# Designing a nanobody against a Croceicoccus response regulatory domain

The target is a response regulatory domain-containing protein from Croceicoccus.

Target sequence: MNEAAHRPVQVLVVDDEALVAFDIADQCEAAGYEVIGPALTLNQGLELVAQHTPSLALLDINIRNELVWPLARVLRERSVPTVFISANCRHAEIDNEFTAAACLDKPINWDQVMQTVAPLLGLPYAAD

Starting nanobody, numbered sequentially along the chain: QVQLVESGGGSVQAGGSLRLSCAASGSISNFFRVGWYRQAPGKQRELVAAIIGEDMKAYADFVKGRFTISRDNAKNTVYLQMNSLKPEDTAVYYCKAKLDPNSPSPGRDLYWGQGTQVTVSS

Backbone model:
């Protein structure tokens, strides 16, 4: 049996806009993270979390006709840090239920995403 | 040992068609996520089309219905059918594949092909 090999940081990505989801995944992979997903539906995201334990999640809030809250709650129960990336960060759930989560506006600023993500993983990120 | 083998590139006149293939060789892992990317000289690599799982597909806006991504699980191959080609489609095309995350080969599940040239002349 392999002893616990050092595993890469695994990031779950969920966004129903497929081009955006792939861009997020590409940027995470360029930064050296492994991507779980991307998932384009809420149910696909829930299935991935049933099979994997991500180190962090990047979630859109409005996924087709559903809000991401059931997935975000599962992740919080497992103490997985969550960052929302959304066209609309004005949700009572963010203010009242997910108070430790950041919400970043679309269109995506990748330096801002990485600056937000690295401390949540316990990693340094040098801002210019 | 998994290798990605790209084929189907070449030269074609504007309005023509090419079909690119990205085939996995070696062990029996299924593709989880496959993307086609392109890079023209002096430009950044950009996503062209992608497929996740069985049938979730995405296309860049510049494709405008001209390209179709598909997979053949029996051949462990992903295709990019490119129709109505334009000179601005000239680039090196790369496939990038992530194997099934439940694959028995954990850790290094992300692979790039070496690229295939597509040249579209006026």
């Amino acid at each position: 049996m392999n002893e616990a090999a050092h595993r890469p940081v695994q990031v779950l990505v969920v966004d129903d806009e497929a081009l955006v989801a792939f861009d997020i995944a590409d940027q995470c992979e360029a930064a050296g993270y492994e991507v779980i997903g991307p998932a384009l539906t809420l149910n696909q995201g829930l299935e991935l979390v049933a099979q994997h334990t991500p180190s962090l999640a990047l979630l859109d809030i409005n996924i087709r006709n559903e809000l991401v809250w059931p997935l975000a709650r599962v992740l919080r129960e497992r103490s997985v840090p969550t960052v929302f990336i959304s066209a609309n960060c004005r949700h009572a759930e963010i203010d009242n239920e997910f108070t430790a989560a950041a919400c970043l506006d679309k269109p995506i600023n990748w330096d801002q995403v990485m600056q937000t993500v690295a401390p949540l993983l316990g990693l340094p990120y040098a801002a210019d | 040992q998994v290798q990605l083998v790209e084929s189907g590139g070449g030269s074609v006149q504007a309005g023509g068609s090419l079909r690119l293939s990205c085939a996995a060789s070696g062990s029996i892992s299924n593709f989880f996520r496959v993307g086609w990317y392109r890079q023209a000289p002096g430009k950044q690599r950009e996503l062209v089309a992608a497929i996740i799982g069985e049938d979730m597909k995405a296309y860049a806006d510049f494709v405008k219905g001209r390209f179709t991504i598909s997979r053949d699980n029996a051949k462990n191959t992903v295709y990019l059918q490119m129709n109505s080609l334009k000179p601005e489609d000239t680039a090196v095309y790369y496939c990038k594949a992530k194997l099934d995350p439940n694959s028995p080969s954990p850790g290094r599940d992300l692979y790039w092909g070496q690229g295939t040239q597509v040249t579209v002349s006026s």

No binder here has been made or tested, and all structures and binding effects are computed predictions.

## Arg33→Ile/Pro101→Tyr

Binder Arg33 in CDR1 touches target Phe22 and Pro38, forms a salt bridge with Glu29 and hydrogen-bonds to the Gly37 backbone. Binder Pro101 in CDR3 grazes target His52. What happens with isoleucine at 33 and tyrosine at 101?

Result: Predicted affinity is about the same, and the starting design stays. The binder repositions, with Ile33 keeping only target Phe22 and Tyr101 reaching target Leu48. Gains and losses may cancel.

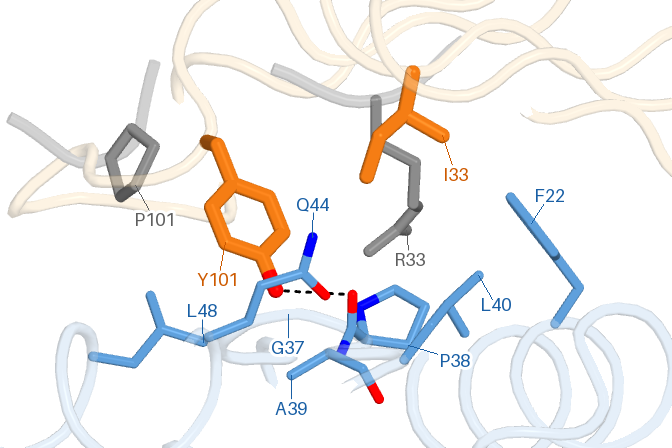
Arg33→Ile/Pro101→Tyr near target Phe22, Pro38 and Leu48, with old side chains gray, new ones orange and target residues blue. Each close-up shows one of several predicted models, with close polar atoms joined by dashes; some don't hold up in repeat predictions, and the text doesn't count them.

## Pro101→Val

What if binder Pro101, at the edge of target His52, becomes valine on its own?

Result: The predicted effect is negative, so the change is dropped. No reliable binding arrangement emerges, and proline's faint contact does not explain why.

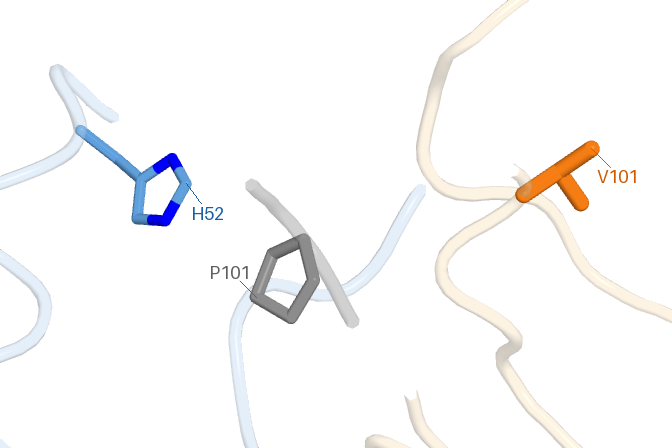
Pro101→Val overlaid on the earlier design's pose, near target His52.

## Arg33→Lys/Ala58→Met

Binder Arg33 pairs with target Glu29 and lies against Phe22, while binder Ala58 in CDR2 meets target Ala18. How do a different positive side chain at 33 and a longer nonpolar one at 58 fare?

Result: This design is expected to reduce affinity sharply and is set aside. Its placement is uncertain. Lysine lacks arginine's flat tip and methionine may crowd target Ala18, but either change could be responsible.

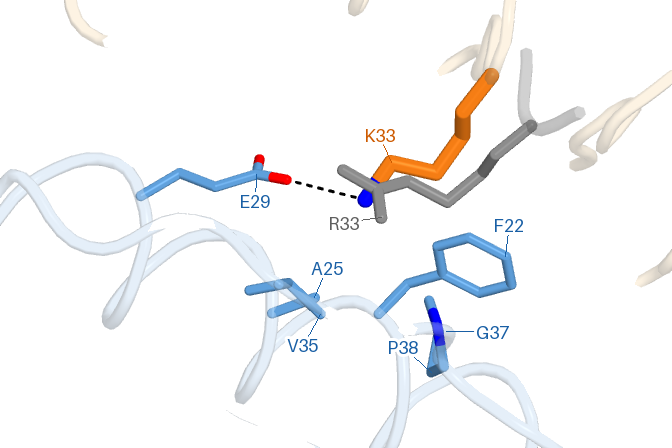
Arg33→Lys near target Phe22, Glu29, Gly37 and Pro38.

## Ile52→Asn/Asp109→Trp

Binder Ile52 in CDR2 rests against target Phe22, Pro38 and Leu40. Binder Asp109 in CDR3 sits near the like charge of target Glu34. What follows from making the first polar and the second aromatic?

Result: The predicted effect is strongly negative, with no dependable model of the complex, and neither change is kept. Asparagine probably suits that nonpolar patch poorly, though tryptophan's bulk could also be the cause.

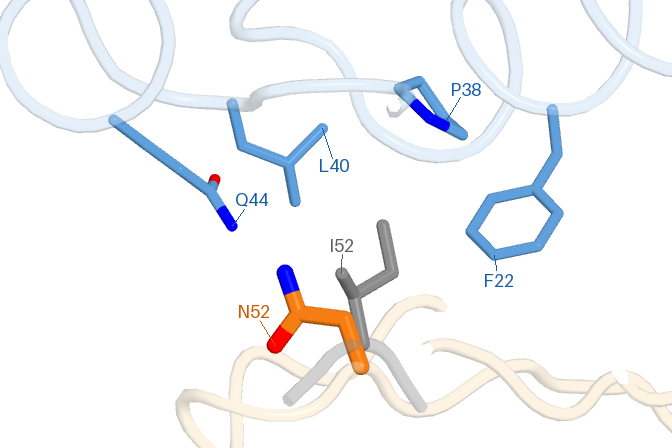
Ile52→Asn overlaid on the earlier design's pose, near target Phe22, Pro38 and Leu40.

## Phe32→Tyr/Met56→Thr

Binder Phe32 in CDR1 lies over target Gly37, and binder Met56 in CDR2 touches target Leu40 and Gln44. What does it do to add a hydroxyl at 32 and shorten the side chain at 56?

Result: The pair is expected to enhance affinity, making this the best design so far. Tyr32 stays on target Gly37, Thr56 retains only target Leu40, and binder Lys98 loses its salt bridge with target Glu34. These contacts do not account for the gain.

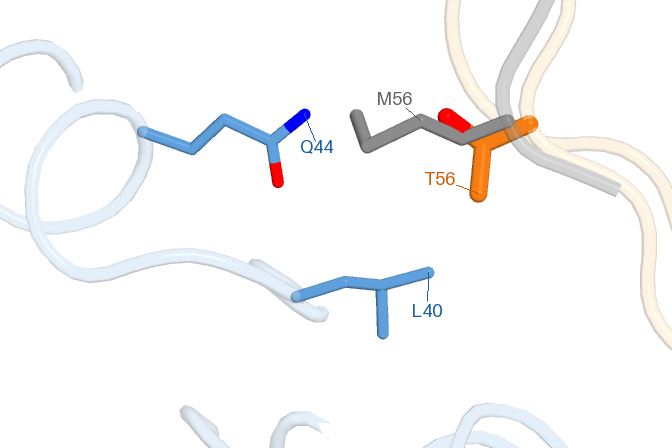
Met56→Thr near target Leu40 and Gln44.

## Pro106→Ile

Binder Pro106 in CDR3 only brushes target Glu34. Does isoleucine there make a difference?

Result: The predicted effect is neutral, and proline stays. Ile106 finds no lasting partner, suggesting that this position contributes little.

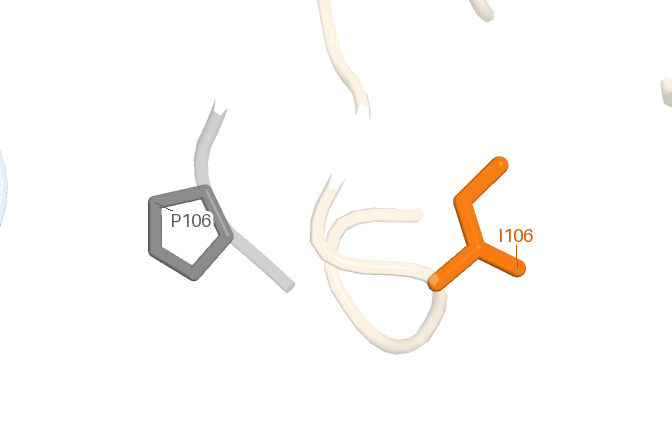
Pro106→Ile with the old binder overlaid on the new pose, and no target residue near enough to draw.

## Arg33→Phe

Binder Arg33 still contacts target Phe22, Glu29, Gly37 and Pro38. What happens when an uncharged aromatic ring replaces it?

Result: This change is expected to enhance affinity and is carried forward. Phe33 touches only target Phe22, but the binder settles differently. Its Tyr32 now meets target Phe22 and hydrogen-bonds to Gln44, and its Pro101 reaches target Gly37. Binder Ala50 and Thr56 lose their contacts. Two rings around target Phe22 seem to be worth more than the salt bridge.

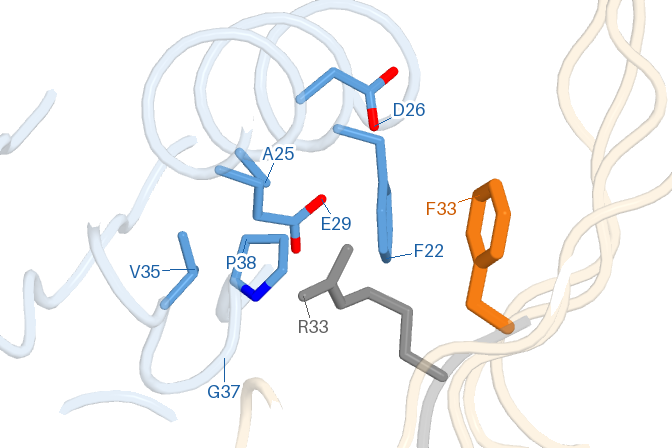
Arg33→Phe near target Phe22, Glu29, Gly37 and Pro38.

## Lys98→Tyr/Ser105→Asp

In CDR3, binder Lys98 hydrogen-bonds to the backbone of target Val35 and Gly37, and binder Ser105 skims target Glu34. How do tyrosine and aspartate compare?

Result: The predicted effect is negative, and both are discarded. Tyr98 meets target Phe22 and hydrogen-bonds to Glu29 but gives up the backbone bonds, while Asp105 brings a negative charge near target Glu34. The lost bonds or the repulsion could explain the decline.

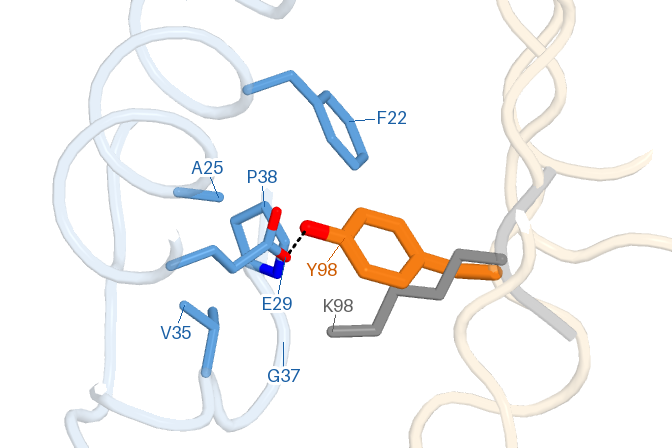
Lys98→Tyr near target Phe22, Glu29, Val35 and Gly37.

## Lys96→Met/Ser103→Tyr/Gly107→Arg/Leu110→Ile

Binder Lys96 forms salt bridges with target Asp26 and Glu29, and binder Leu110 leans on that same glutamate. Binder Ser103 and Gly107 have no regular partners. What comes of changing all four CDR3 positions?

Result: A large reduction in affinity is expected, and none is kept. The binder cannot be placed with confidence. Removing the lysine's two salt bridges is a plausible cause, but its effect cannot be separated from the other changes.

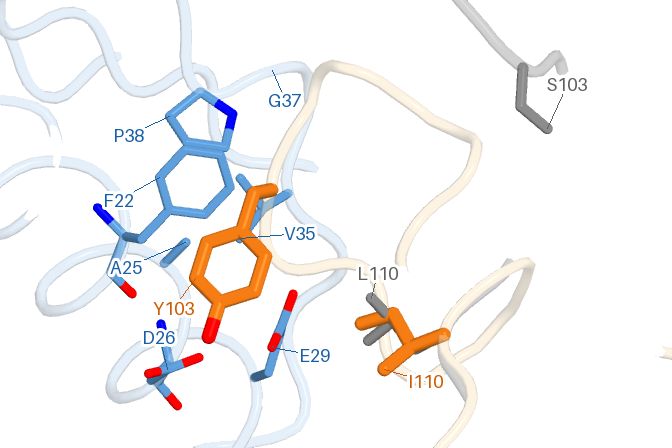
Ser103→Tyr and Leu110→Ile overlaid on the earlier design's pose, with target Phe22, Asp26 and Glu29.

## Leu110→Tyr

Binder Leu110 rests against target Glu29. How does a larger, aromatic side chain do there?

Result: The change is expected to reduce affinity, so leucine stays. Tyr110 keeps the contact, but the binder moves. Its Tyr32 trades target Phe22 and the Gln44 hydrogen bond for Gly37, Pro38 and Leu48. The cost may lie in this rearrangement more than in the ring's local fit.

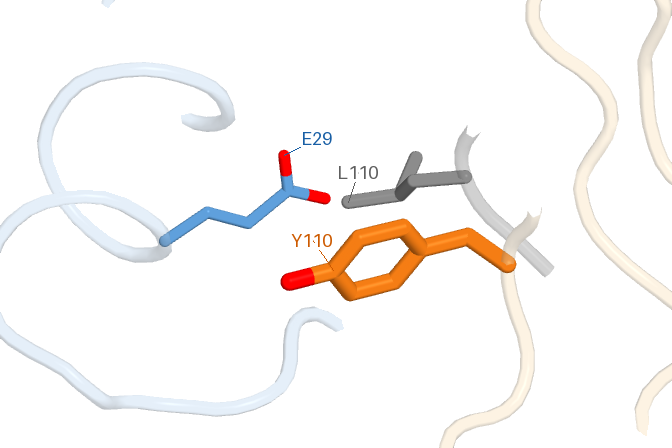
Leu110→Tyr near target Glu29.

## Pro101→Val/Asn102→Arg

Binder Pro101 now touches target Gly37, and binder Asn102 has a backbone hydrogen bond with target His52. What do valine and arginine bring to this stretch of CDR3?

Result: The predicted effect is negative, and the pair is dropped. Both contacts survive and Arg102 adds target Leu48. However, binder Tyr32 and Lys98 lose hydrogen bonds to target Gln44 and Val35 respectively, which the new packing may not repay.

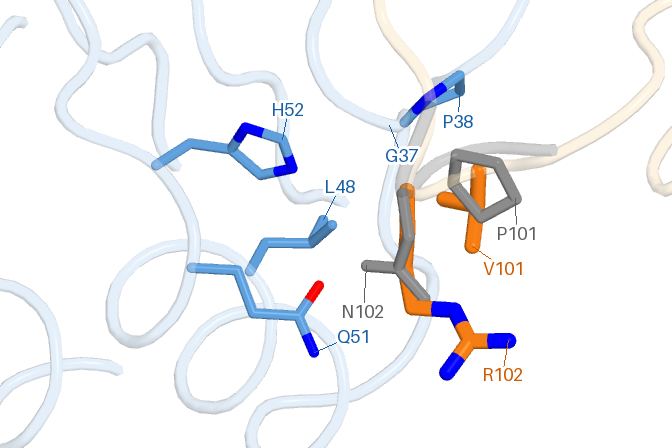
Pro101→Val/Asn102→Arg near target Gly37, Leu48 and His52.

## Ala58→Val/Asn102→Arg

Binder Ala58 now lies against target Leu19, while binder Asn102 holds its bond to target His52. What if arginine at 102 comes with valine at 58?

Result: This design is expected to reduce affinity and is not kept. Val58 stays on target Leu19, and binder Lys98 gains a salt bridge with target Glu29. Arg102 merely grazes target Glu47, Leu48 and Gln51, and binder Tyr32 again loses its bond to target Gln44. Arginine is the shared suspect in these two designs, though neither isolates it.

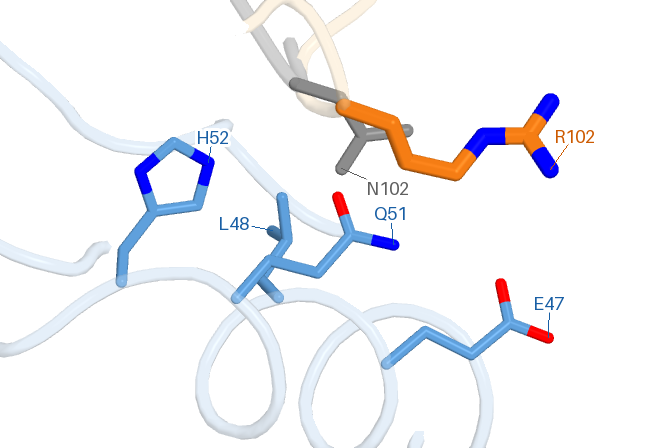
Asn102→Arg near target Glu47, Leu48, Gln51 and His52.

## Tyr32→Arg

Binder Tyr32 lies against target Phe22 and hydrogen-bonds to Gln44 and the Pro38 backbone. Can arginine take on these roles?

Result: The predicted effect is strongly negative, and tyrosine stays. No trustworthy binding arrangement is found. This largely nonpolar site probably favors a ring, as both phenylalanine and tyrosine provide, over a flexible charged chain.

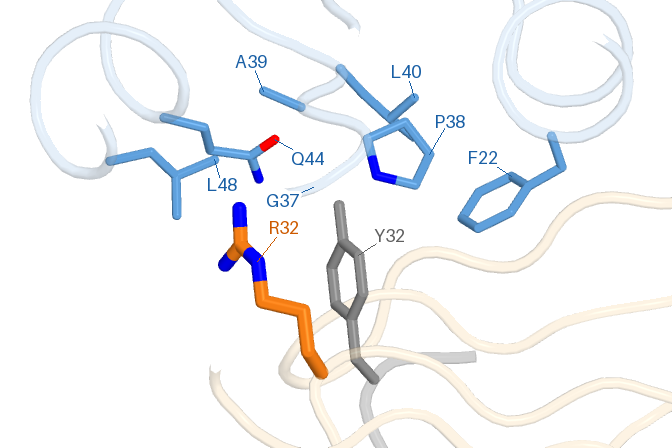
Tyr32→Arg near target Phe22, Gly37, Pro38 and Gln44.

## Tyr59→Met/Pro101→Leu

Binder Tyr59 in CDR2 has only a glancing contact with target Leu19, and binder Pro101 sits on target Gly37. What happens with methionine and leucine in their places?

Result: The pair is expected to enhance affinity and becomes the best design so far. Met59 remains peripheral, while Leu101 spans target Gly37, Gln44 and Leu48. Leucine's reach beyond that of proline or valine may be the benefit, although it is not tested alone. The same two hydrogen bonds vanish as with Pro101→Val/Asn102→Arg, so neither appears essential.

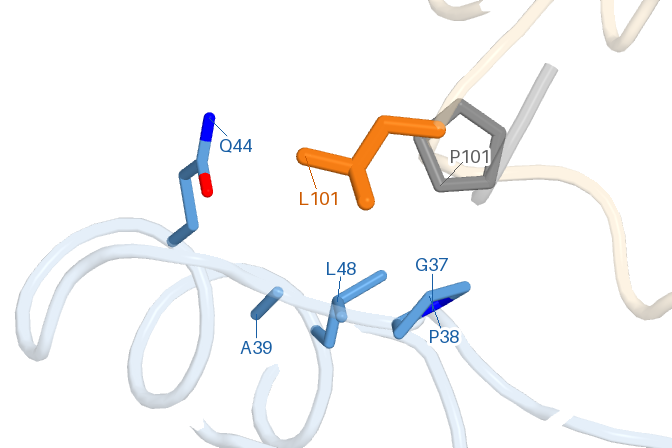
Pro101→Leu near target Gly37, Gln44 and Leu48.

## Thr56→Met/Asn102→Pro/Asp109→Asn/Leu110→Tyr

Binder Thr56 and Asp109 currently have no consistent contacts. Binder Asn102 has its backbone bond with target His52, and binder Leu110 just reaches target Glu29. How do these four changes act together?

Result: The predicted effect is positive, and all four are carried forward. The binder adjusts its position, and Met56 regains target Leu40. Pro102 nestles against target Gln10, Ile36 and His52. Asn109 touches target Glu34 and hydrogen-bonds to the Val35 backbone, perhaps helped by shedding the negative charge. Tyr110 rests on target Glu29, and binder Tyr32 recovers its bond to target Gln44.

No single change can take the credit. Tyr110 was unfavorable alone, so it either suits these new surroundings or is outweighed by its companions.

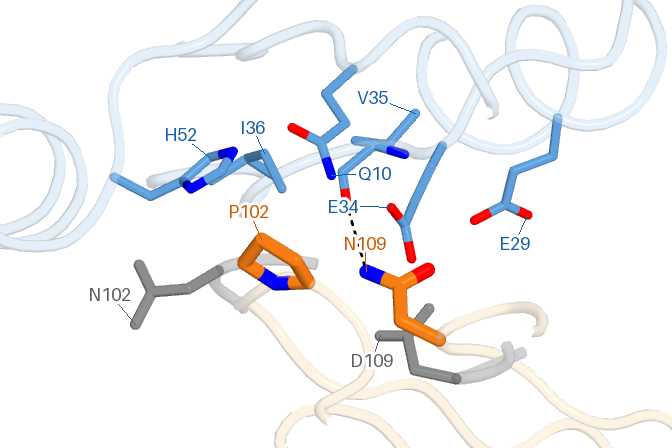
Asn102→Pro and Asp109→Asn near target Gln10, Glu34, Val35, Ile36 and His52, with the old binder overlaid on the new pose.

## Asp100→Leu/Asn109→Ser

Binder Asp100 in CDR3 touches target Gly37 and Leu48 and shares a backbone-to-backbone hydrogen bond with that glycine. Binder Asn109 engages target Glu34 and Val35. What do leucine and serine change?

Result: Expected affinity is essentially unchanged, so the best design so far stands. Leu100 preserves aspartate's contacts, consistent with a bond that needs only the backbone. Ser109 loses touch with the target, but binder Pro102 picks up target Glu34 and Val35, possibly compensating.

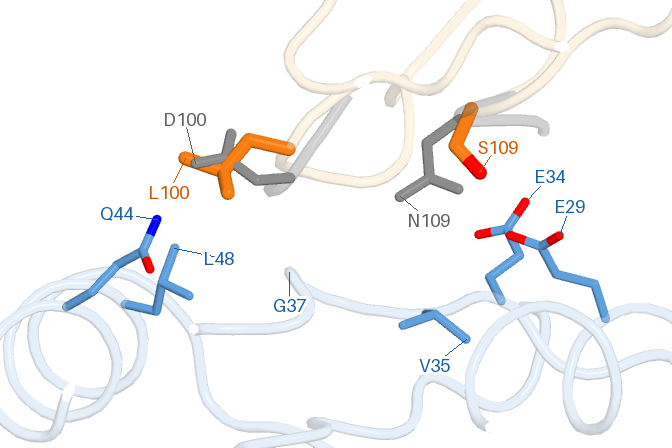
Asp100→Leu/Asn109→Ser near target Glu34, Val35, Gly37 and Leu48.

## The final design

The best design overall carries Phe32→Tyr/Arg33→Phe/Tyr59→Met/Pro101→Leu/Asn102→Pro/Asp109→Asn/Leu110→Tyr, with position 56 back at its original methionine. It is expected to enhance affinity greatly over the start, and its interface is modelled with confidence.

Final sequence: QVQLVESGGGSVQAGGSLRLSCAASGSISNFYFVGWYRQAPGKQRELVAAIIGEDMKAMADFVKGRFTISRDNAKNTVYLQMNSLKPEDTAVYYCKAKLDLPSPSPGRNYYWGQGTQVTVSS

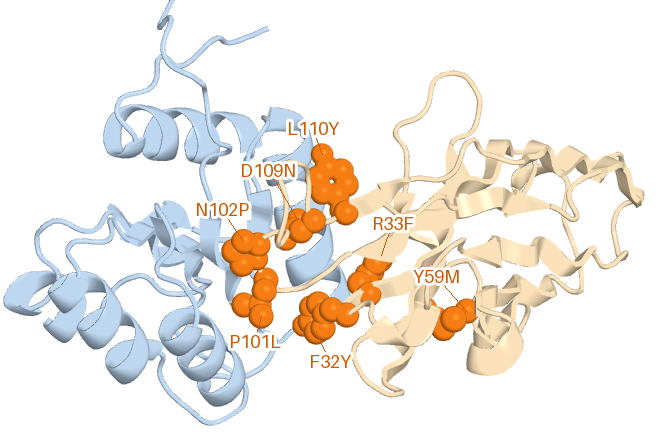
The whole final complex, with the target pale blue, the binder pale orange and side chains that differ from the start as orange spheres.

## What this target wants from a binder

The predictions favor nonpolar cover for target Phe22, Pro38 and Leu40. Binder Tyr32 and Phe33 supply aromatic rings, supported by Ile52 and Met56, while framework Leu47 covers target Leu19. Phenylalanine at 33 is the one gain traced to a single change.

The target's acidic Asp26 and Glu29 are met by positive charges from binder Lys96 and Lys98, and by a hydrogen bond from framework Tyr37 to the aspartate. Along CDR3, the predictions favor designs with Leu101 against target Leu48, Pro102 against target Ile36 and His52, and hydrogen bonds to the backbone of target Val35 and Gly37. Binder positions 100 and 106 appear more tolerant.

The clearest thing to avoid is arginine at binder position 32. Valine at 101 is also disfavored, as is tyrosine at 110 when introduced alone. Evidence from combined changes argues more tentatively against a polar residue at 52, larger side chains at 58, arginine at 102, removing either lysine, or adding negative charge near target Glu34.